Client: A phenylalanine on a target helix lies against two strands of my 64-residue minibinder. The target is a cysteine-rich secretory protein family protein from Enhygromyxa salina.

Target sequence: MICAGTGACTGTQADPEQPEVPADVEYCASVSAWDPALAQLEDQVLVAVNERRAAGAMCGPDSFEPAQPLTMDPALRCAARRHAVDMGAQDYFSNLDPDGLTFADRADLAEYDGAALSQNIGARQTTAEQVVTAIMGSNGLCAQLMDPAANEIGIGHAPDTDAKYVRYWAQVFGER

Starting binder: RRYRRRIRRRGPNGEILSEEEESVEEEDDEDAFPLSNERLRIRTDENGEEYEEYVEEEVPVPIQ

The two are predicted to dock like this:
Amino acid sequence: MICAGTGACTGTQADPEQPEVPADVEYCASVSAWDPALAQLEDQVLVAVNERRAAGAMCGPDSFEPAQPLTMDPALRCAARRHAVDMGAQDYFSNLDPDGLTFADRADLAEYDGAALSQNIGARQTTAEQVVTAIMGSNGLCAQLMDPAANEIGIGHAPDTDAKYVRYWAQVFGER
Amino acid sequence: RRYRRRIRRRGPNGEILSEEEESVEEEDDEDAFPLSNERLRIRTDENGEEYEEYVEEEVPVPIQ
Repeated sequence: MICAGTGACTGTQADPEQPEVPADVEYCASVSAWDPALAQLEDQVLVAVNERRAAGAMCGPDSFEPAQPLTMDPALRCAARRHAVDMGAQDYFSNLDPDGLTFADRADLAEYDGAALSQNIGARQTTAEQVVTAIMGSNGLCAQLMDPAANEIGIGHAPDTDAKYVRYWAQVFGER
Repeated sequence: RRYRRRIRRRGPNGEILSEEEESVEEEDDEDAFPLSNERLRIRTDENGEEYEEYVEEEVPVPIQ
């Protein structure tokens, strides 16, 4: 595959005027030069999430009306990527990191200026459709995905071949 | 299935002053897809002071 002009297919192909994570936030530096294949999986999760929101859903017994699409937010994406990386690197699966940081603490570190509402995490899934199908099969995760209060999301996916579950995913939902 | 509720109170400079936790745990199914969720609510107690309520639930999903 040949990309025309200066748009080479590398891990730094994000438009500088539309960075994937905040370009000048030190907390986000380690997740800014991202593998394009990983970034594409994160974007595919967003598409799948928005398809489910547009259709409405039953989360167990609870009915959710069609909801507005979510927008990928760079700060929330930073927070989600940082957590997904950390779960692999330190080999744990939890909403809290080993130092007790929450998704809201990570959003603050990423300098998100909205309200961080909730987080979904998963492990082992290899495709965006597997992630979203798994979410929709759990009442709590489904309800957070369908929450009409949310209008922004950050999605992070990180593999770690030395970790127990190999692949880690995080979605952080926000309201601006 | 695991349920956890944490209450966190902050000072005026954002420092964590206290954190309380309630939990109910069952043994995790190590062969299932690991899934978990967490949400945050900002609550106000009877004295007008805000606190953070985190609630999480963990539901194992069988490997497909």

Consultant: That is target Phe103. The binder's third strand pairs backbone to backbone with target Leu117, Gln119, Ile121 and Ala123. Here, residues numbered above 64 are always the target's, and the rest the binder's. All structures and binding changes come from computed models, not measurements.

Client: Would p.Glu15Thr + p.Asn37Thr be preferred over the starting design?

Consultant: Yes, it is predicted to bind better and becomes the current lead. Mid-strand, Thr37 keeps asparagine's contacts with target Gly140, Leu141 and Gln144, trading a backbone hydrogen bond to Asn95 for bonds to Asn120 and the Gln119 backbone. Loop position 15 makes no steady contact, so Thr37 is the likelier cause.

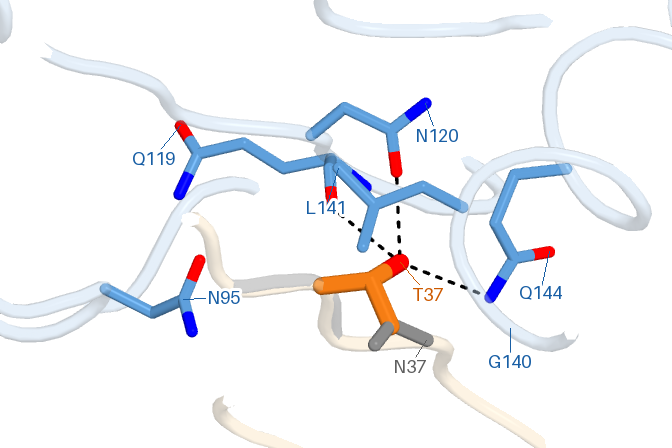
Binder p.Asn37Thr near target Asn120 and Gln144, with the old side chain gray, the new orange and target residues blue. Each close-up shows one of several predicted models, with close polar atoms joined by dashes; a bond that most other predictions lack is treated as absent in the text.

Client: How would you classify p.Pro34Ile + p.Leu40Ala?

Consultant: Affinity-reducing, by prediction. Both positions keep their strand pairing, but Ile34 loses proline's contact with target Phe93. Ala40 still touches Phe103, with less hydrophobic surface to offer. Either could be responsible.

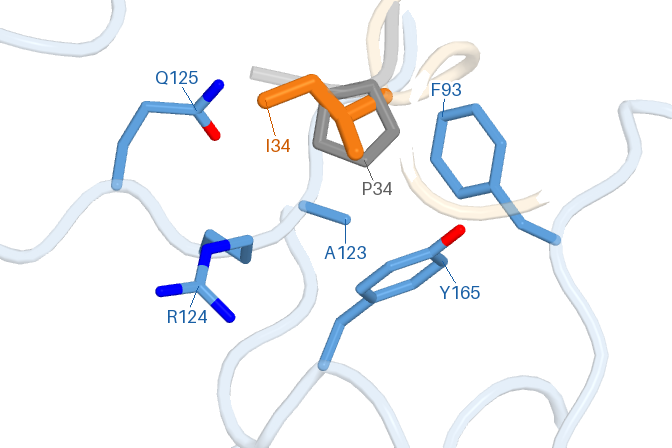
Binder p.Pro34Ile near target Phe93, Ala123 and Arg124.

Client: Is p.Glu30Met + p.Arg39Tyr tighter or looser than the current lead?

Consultant: Looser in the model. Met30 drops the loop's backbone hydrogen bond to target Arg124. Tyr39 rests against Ser118 and Gln144, which arginine only grazes, but the Thr37–Gln144 bond and Leu40–Phe103 packing disappear. The ring may disturb its neighbours.

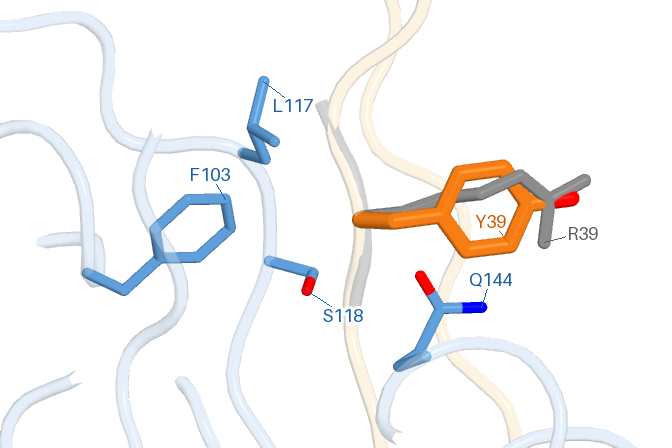
Binder p.Arg39Tyr near target Ser118 and Gln144.

Client: Does p.Ala32Ser + p.Thr37Ser leave binding intact?

Consultant: No, predicted binding falls sharply. Ser32 loses alanine's backbone bond to target Arg124. Ser37 still touches Leu141 but gives up the bonds to Gln119, Asn120 and Gln144, suggesting that threonine's methyl group helps orient its hydroxyl.

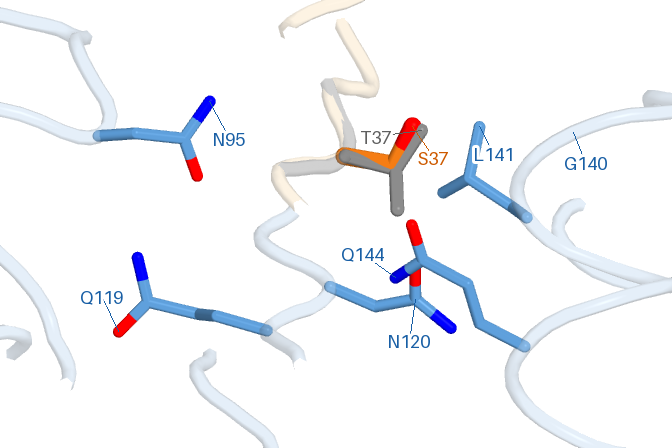
Binder p.Thr37Ser near target Asn120, Leu141 and Gln144.

Client: Would p.Phe33Asp + p.Leu35Phe be preferred?

Consultant: No, the current lead is expected to bind better. Asp33 gains a salt bridge to target Arg124 but loses phenylalanine's packing on Gln125. Phe35 keeps Ala134 and Leu141 and adds Gly122 and Gln125. However, binder Ala32 and Pro34 lose contacts with Arg124, perhaps offsetting the gains.

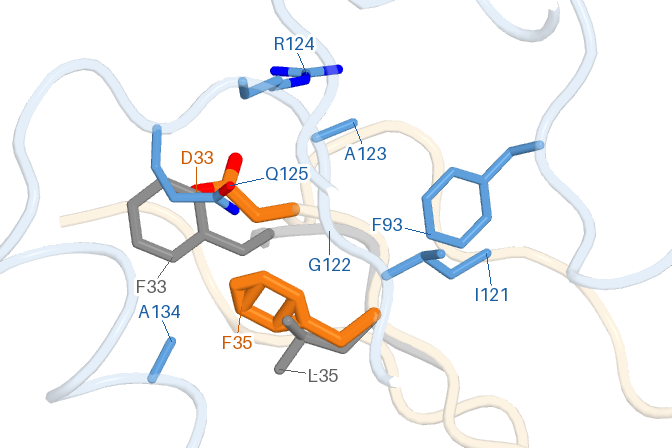
Binder p.Leu35Phe + p.Phe33Asp near target Arg124, Gln125 and Ala134.

Client: What class does p.Leu35Ala + p.Glu56Lys fall into?

Consultant: Strongly affinity-reducing in the prediction, with no reliable binding arrangement. Alanine probably underfills leucine's hydrophobic patch at target Ala134 and Leu141. On the fourth strand, lysine cannot accept a hydrogen bond from Asn95 as glutamate can.

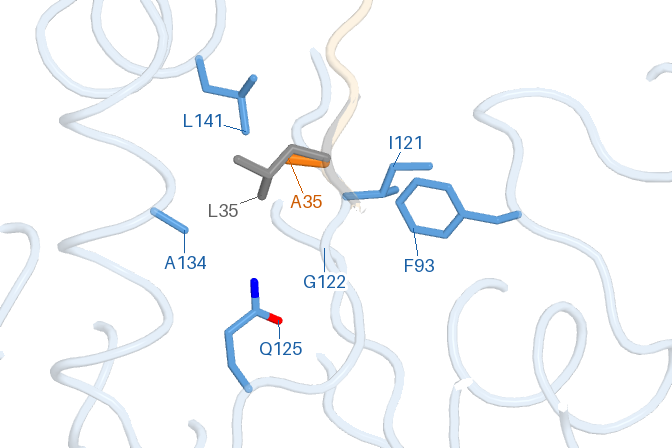
Binder p.Leu35Ala near target Ala134 and Leu141.

Client: Tighter or looser with p.Asp31Arg + p.Glu38Arg?

Consultant: Much looser, as modelled. Loop Asp31 only brushes target Arg124, and Arg31 makes no steady contact. Arg38 keeps glutamate's contacts and adds Leu96, but the Arg10–Asp105 salt bridge, Tyr54–Thr102 hydrogen bond and Arg8–Leu96 packing vanish. A long positive side chain may displace those binder residues.

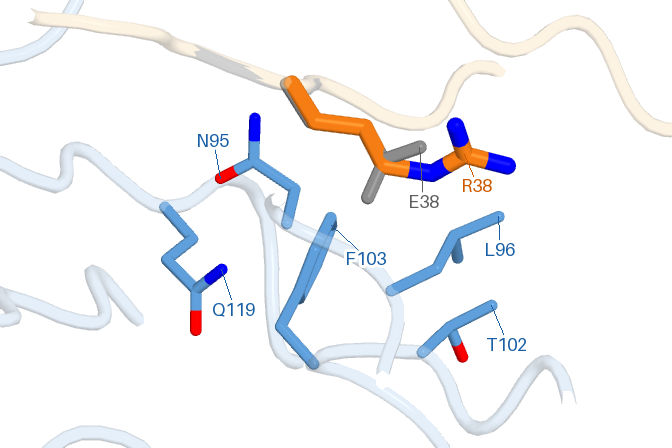
Binder p.Glu38Arg near target Asn95, Leu96 and Phe103.

Client: Does binding survive p.Ser36Asp + p.Glu38Asp?

Consultant: No, it is predicted to suffer badly, and the binder finds no convincing placement. Ser36 hydrogen-bonds to target Asn95 and fits against Ile121, where a charge may be unwelcome. Asp38 keeps glutamate's charge but shortens its reach toward Asn95 and Phe103.

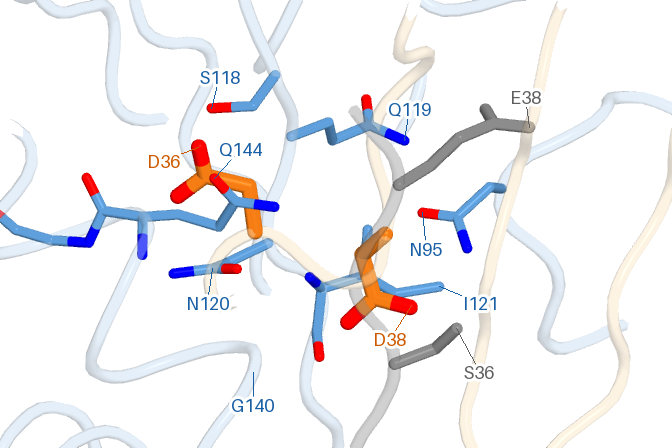
Binder p.Ser36Asp + p.Glu38Asp laid onto the earlier design's pose, near target Asn95, Gln119 and Ile121.

Client: Would you favor p.Arg10Tyr + p.Glu38Gln?

Consultant: No, the current lead is predicted to bind far better, and this candidate's position is uncertain. Tyrosine cannot make the first strand's salt bridge to target Asp105. Gln38 keeps glutamate's length but not its charge. Their effects cannot be separated.

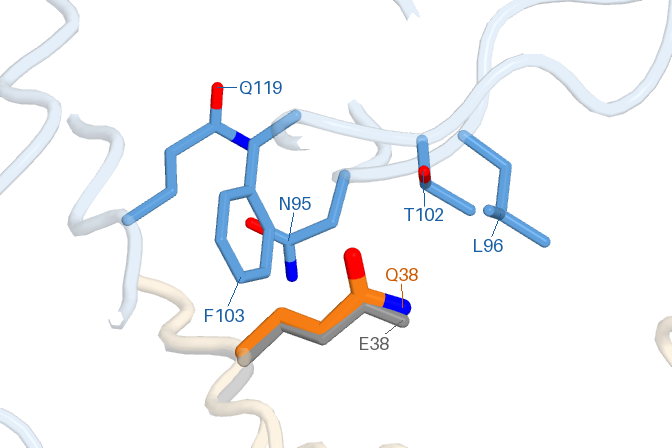
Binder p.Glu38Gln near target Asn95 and Phe103.

Client: How does p.Leu35Gln + p.Arg39Tyr classify?

Consultant: As a predicted loss of affinity. Gln35 retains leucine's packing and adds hydrogen bonds to the target backbone at Ala134 and Ile135, though burying an amide may be costly. Tyr39 again lies on Ser118 and Gln144, and again Thr37 loses its Gln144 bond.

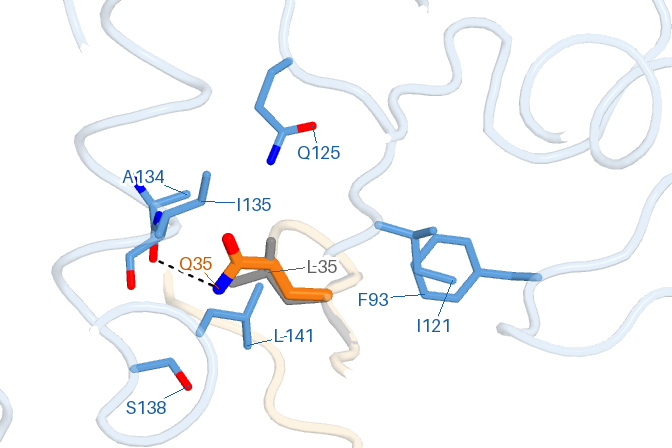
Binder p.Leu35Gln near target Ala134, Ile135 and Leu141.

Client: Is p.Glu58Tyr + p.Pro60Glu tighter or looser?

Consultant: Tighter by prediction, so both substitutions join the current lead. On the fourth strand, Glu58 hardly reaches target Phe93, whereas tyrosine packs against it. That aromatic pairing plausibly explains the gain, since position 60 has no steady contact either way.

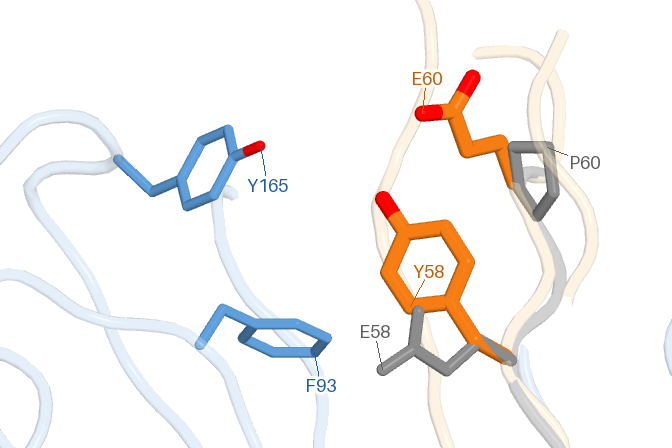
Binder p.Glu58Tyr + p.Pro60Glu with target Phe93 and Tyr165.

Client: Does p.Glu30Leu + p.Arg39Pro preserve binding?

Consultant: No, the model shows severe impairment and no dependable complex. Glu30 bonds to target Arg124 through its backbone, which leucine could also do. Arg39 contributes little directly, but proline lacks a backbone NH and probably distorts the strand between the pairings with Gln119 and Leu117.

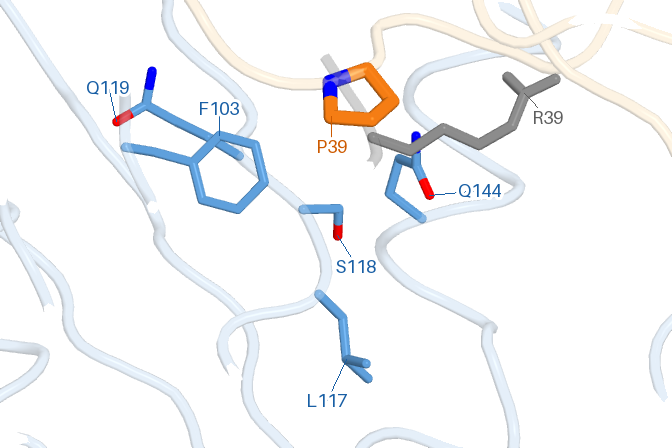
Binder p.Arg39Pro laid onto the earlier design's pose, near target Leu117, Ser118 and Gln119.

Client: Would p.Glu22Val + p.Pro34Ala be preferred?

Consultant: Yes, it is expected to bind better, and the current lead takes both. Position 22, on the second strand, stays clear of the target. Ala34 keeps target Phe93 and the backbone bond to Ala123 but sheds proline's packing on Ala123, Arg124 and Tyr165, while Glu30 loses its Arg124 bond. The contacts don't explain the gain; alanine and valine may simply suit their strands better.

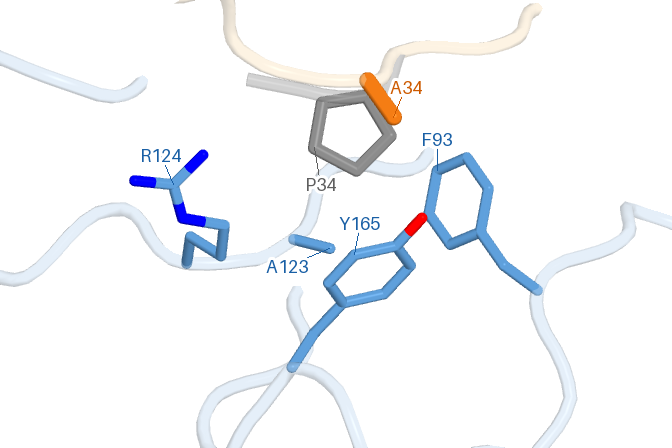
Binder p.Pro34Ala near target Phe93, Ala123 and Tyr165.

Client: How would you class p.Phe33Met + p.Glu38Lys?

Consultant: Heavily affinity-reducing in the model, with no trustworthy fit. Methionine removes the flat ring lying on target Arg124 and Gln125, and lysine reverses the charge beside Asn95 and Phe103. Either might unseat the strand.

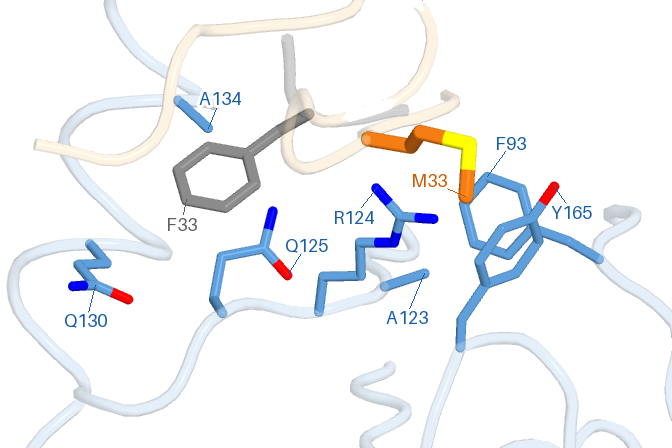
Binder p.Phe33Met near target Arg124 and Gln125.

Client: Does p.Thr37Val + p.Val61Leu bind more tightly or more loosely?

Consultant: More loosely, by prediction. Valine matches threonine's shape and touches target Asn120, Leu141 and Gln144, but without a hydroxyl it loses the hydrogen bonds. On the fourth strand, Leu61 firms up a glancing contact with Ala134, apparently too little to compensate.

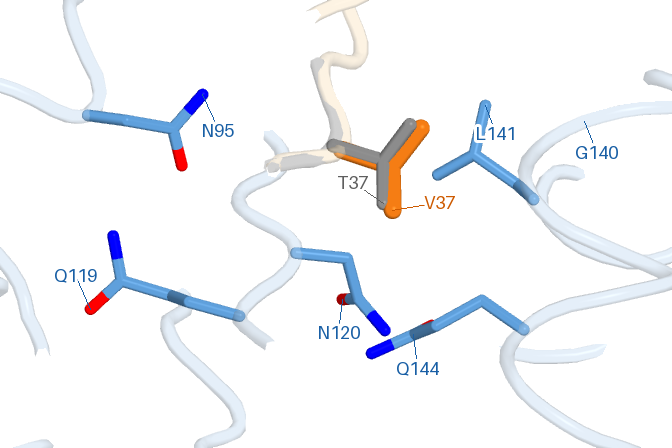
Binder p.Thr37Val near target Asn120, Leu141 and Gln144.

Client: Does p.Arg10Ser + p.Arg39Tyr leave binding intact?

Consultant: No, predicted binding is far weaker. Ser10 loses the salt bridge to target Asp105. Tyr39 settles on Ser118 and Gln144, while Thr37 loses Gly140 and its Gln144 bond, and Leu40 leaves Phe103. The steeper drop than in other Tyr39 candidates suggests that the salt bridge matters.

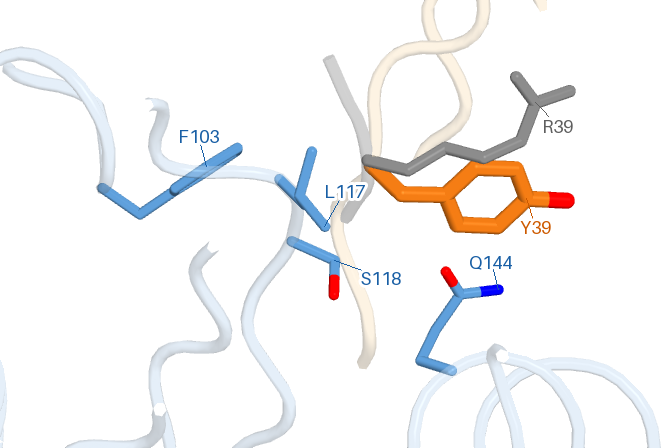
Binder p.Arg39Tyr near target Phe103, Ser118 and Gln144.

Client: Which design comes out best?

Consultant: The one carrying p.Glu15Thr + p.Glu22Val + p.Pro34Ala + p.Asn37Thr + p.Glu58Tyr + p.Pro60Glu. It is predicted to bind far better than the start, with a confidently modelled interface.

Final binder: RRYRRRIRRRGPNGTILSEEEVSVEEEDDEDAFALSTERLRIRTDENGEEYEEYVEEYVEVPIQ

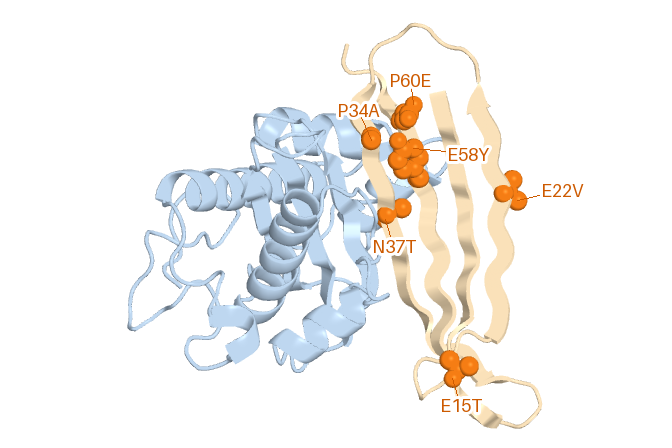
The whole final complex, with the target pale blue, the binder pale orange and side chains differing from the start as orange spheres.

Client: What does this target want from a binder?

Consultant: Substitutions come in pairs, so individual roles are inferred. The predictions favor a regular strand paired along target Leu117 to Ala123. It carries an aromatic ring at binder position 33, a small residue at 34, leucine at 35 for the hydrophobic patch, and serine at 36 for Asn95. Threonine at 37 supplies both a hydroxyl and packing, while Glu38 and Leu40 cover Phe103. From neighbouring strands, Arg10 meets Asp105, Tyr54 meets Thr102 and Phe103, Glu56 meets Asn95, and Tyr58 meets Phe93.

The predictions argue against replacing Glu38 or Arg10, putting tyrosine or proline at 39, or exchanging Leu35 or Thr37 for any of the alternatives discussed. They give little reason to add contacts that cost existing hydrogen bonds.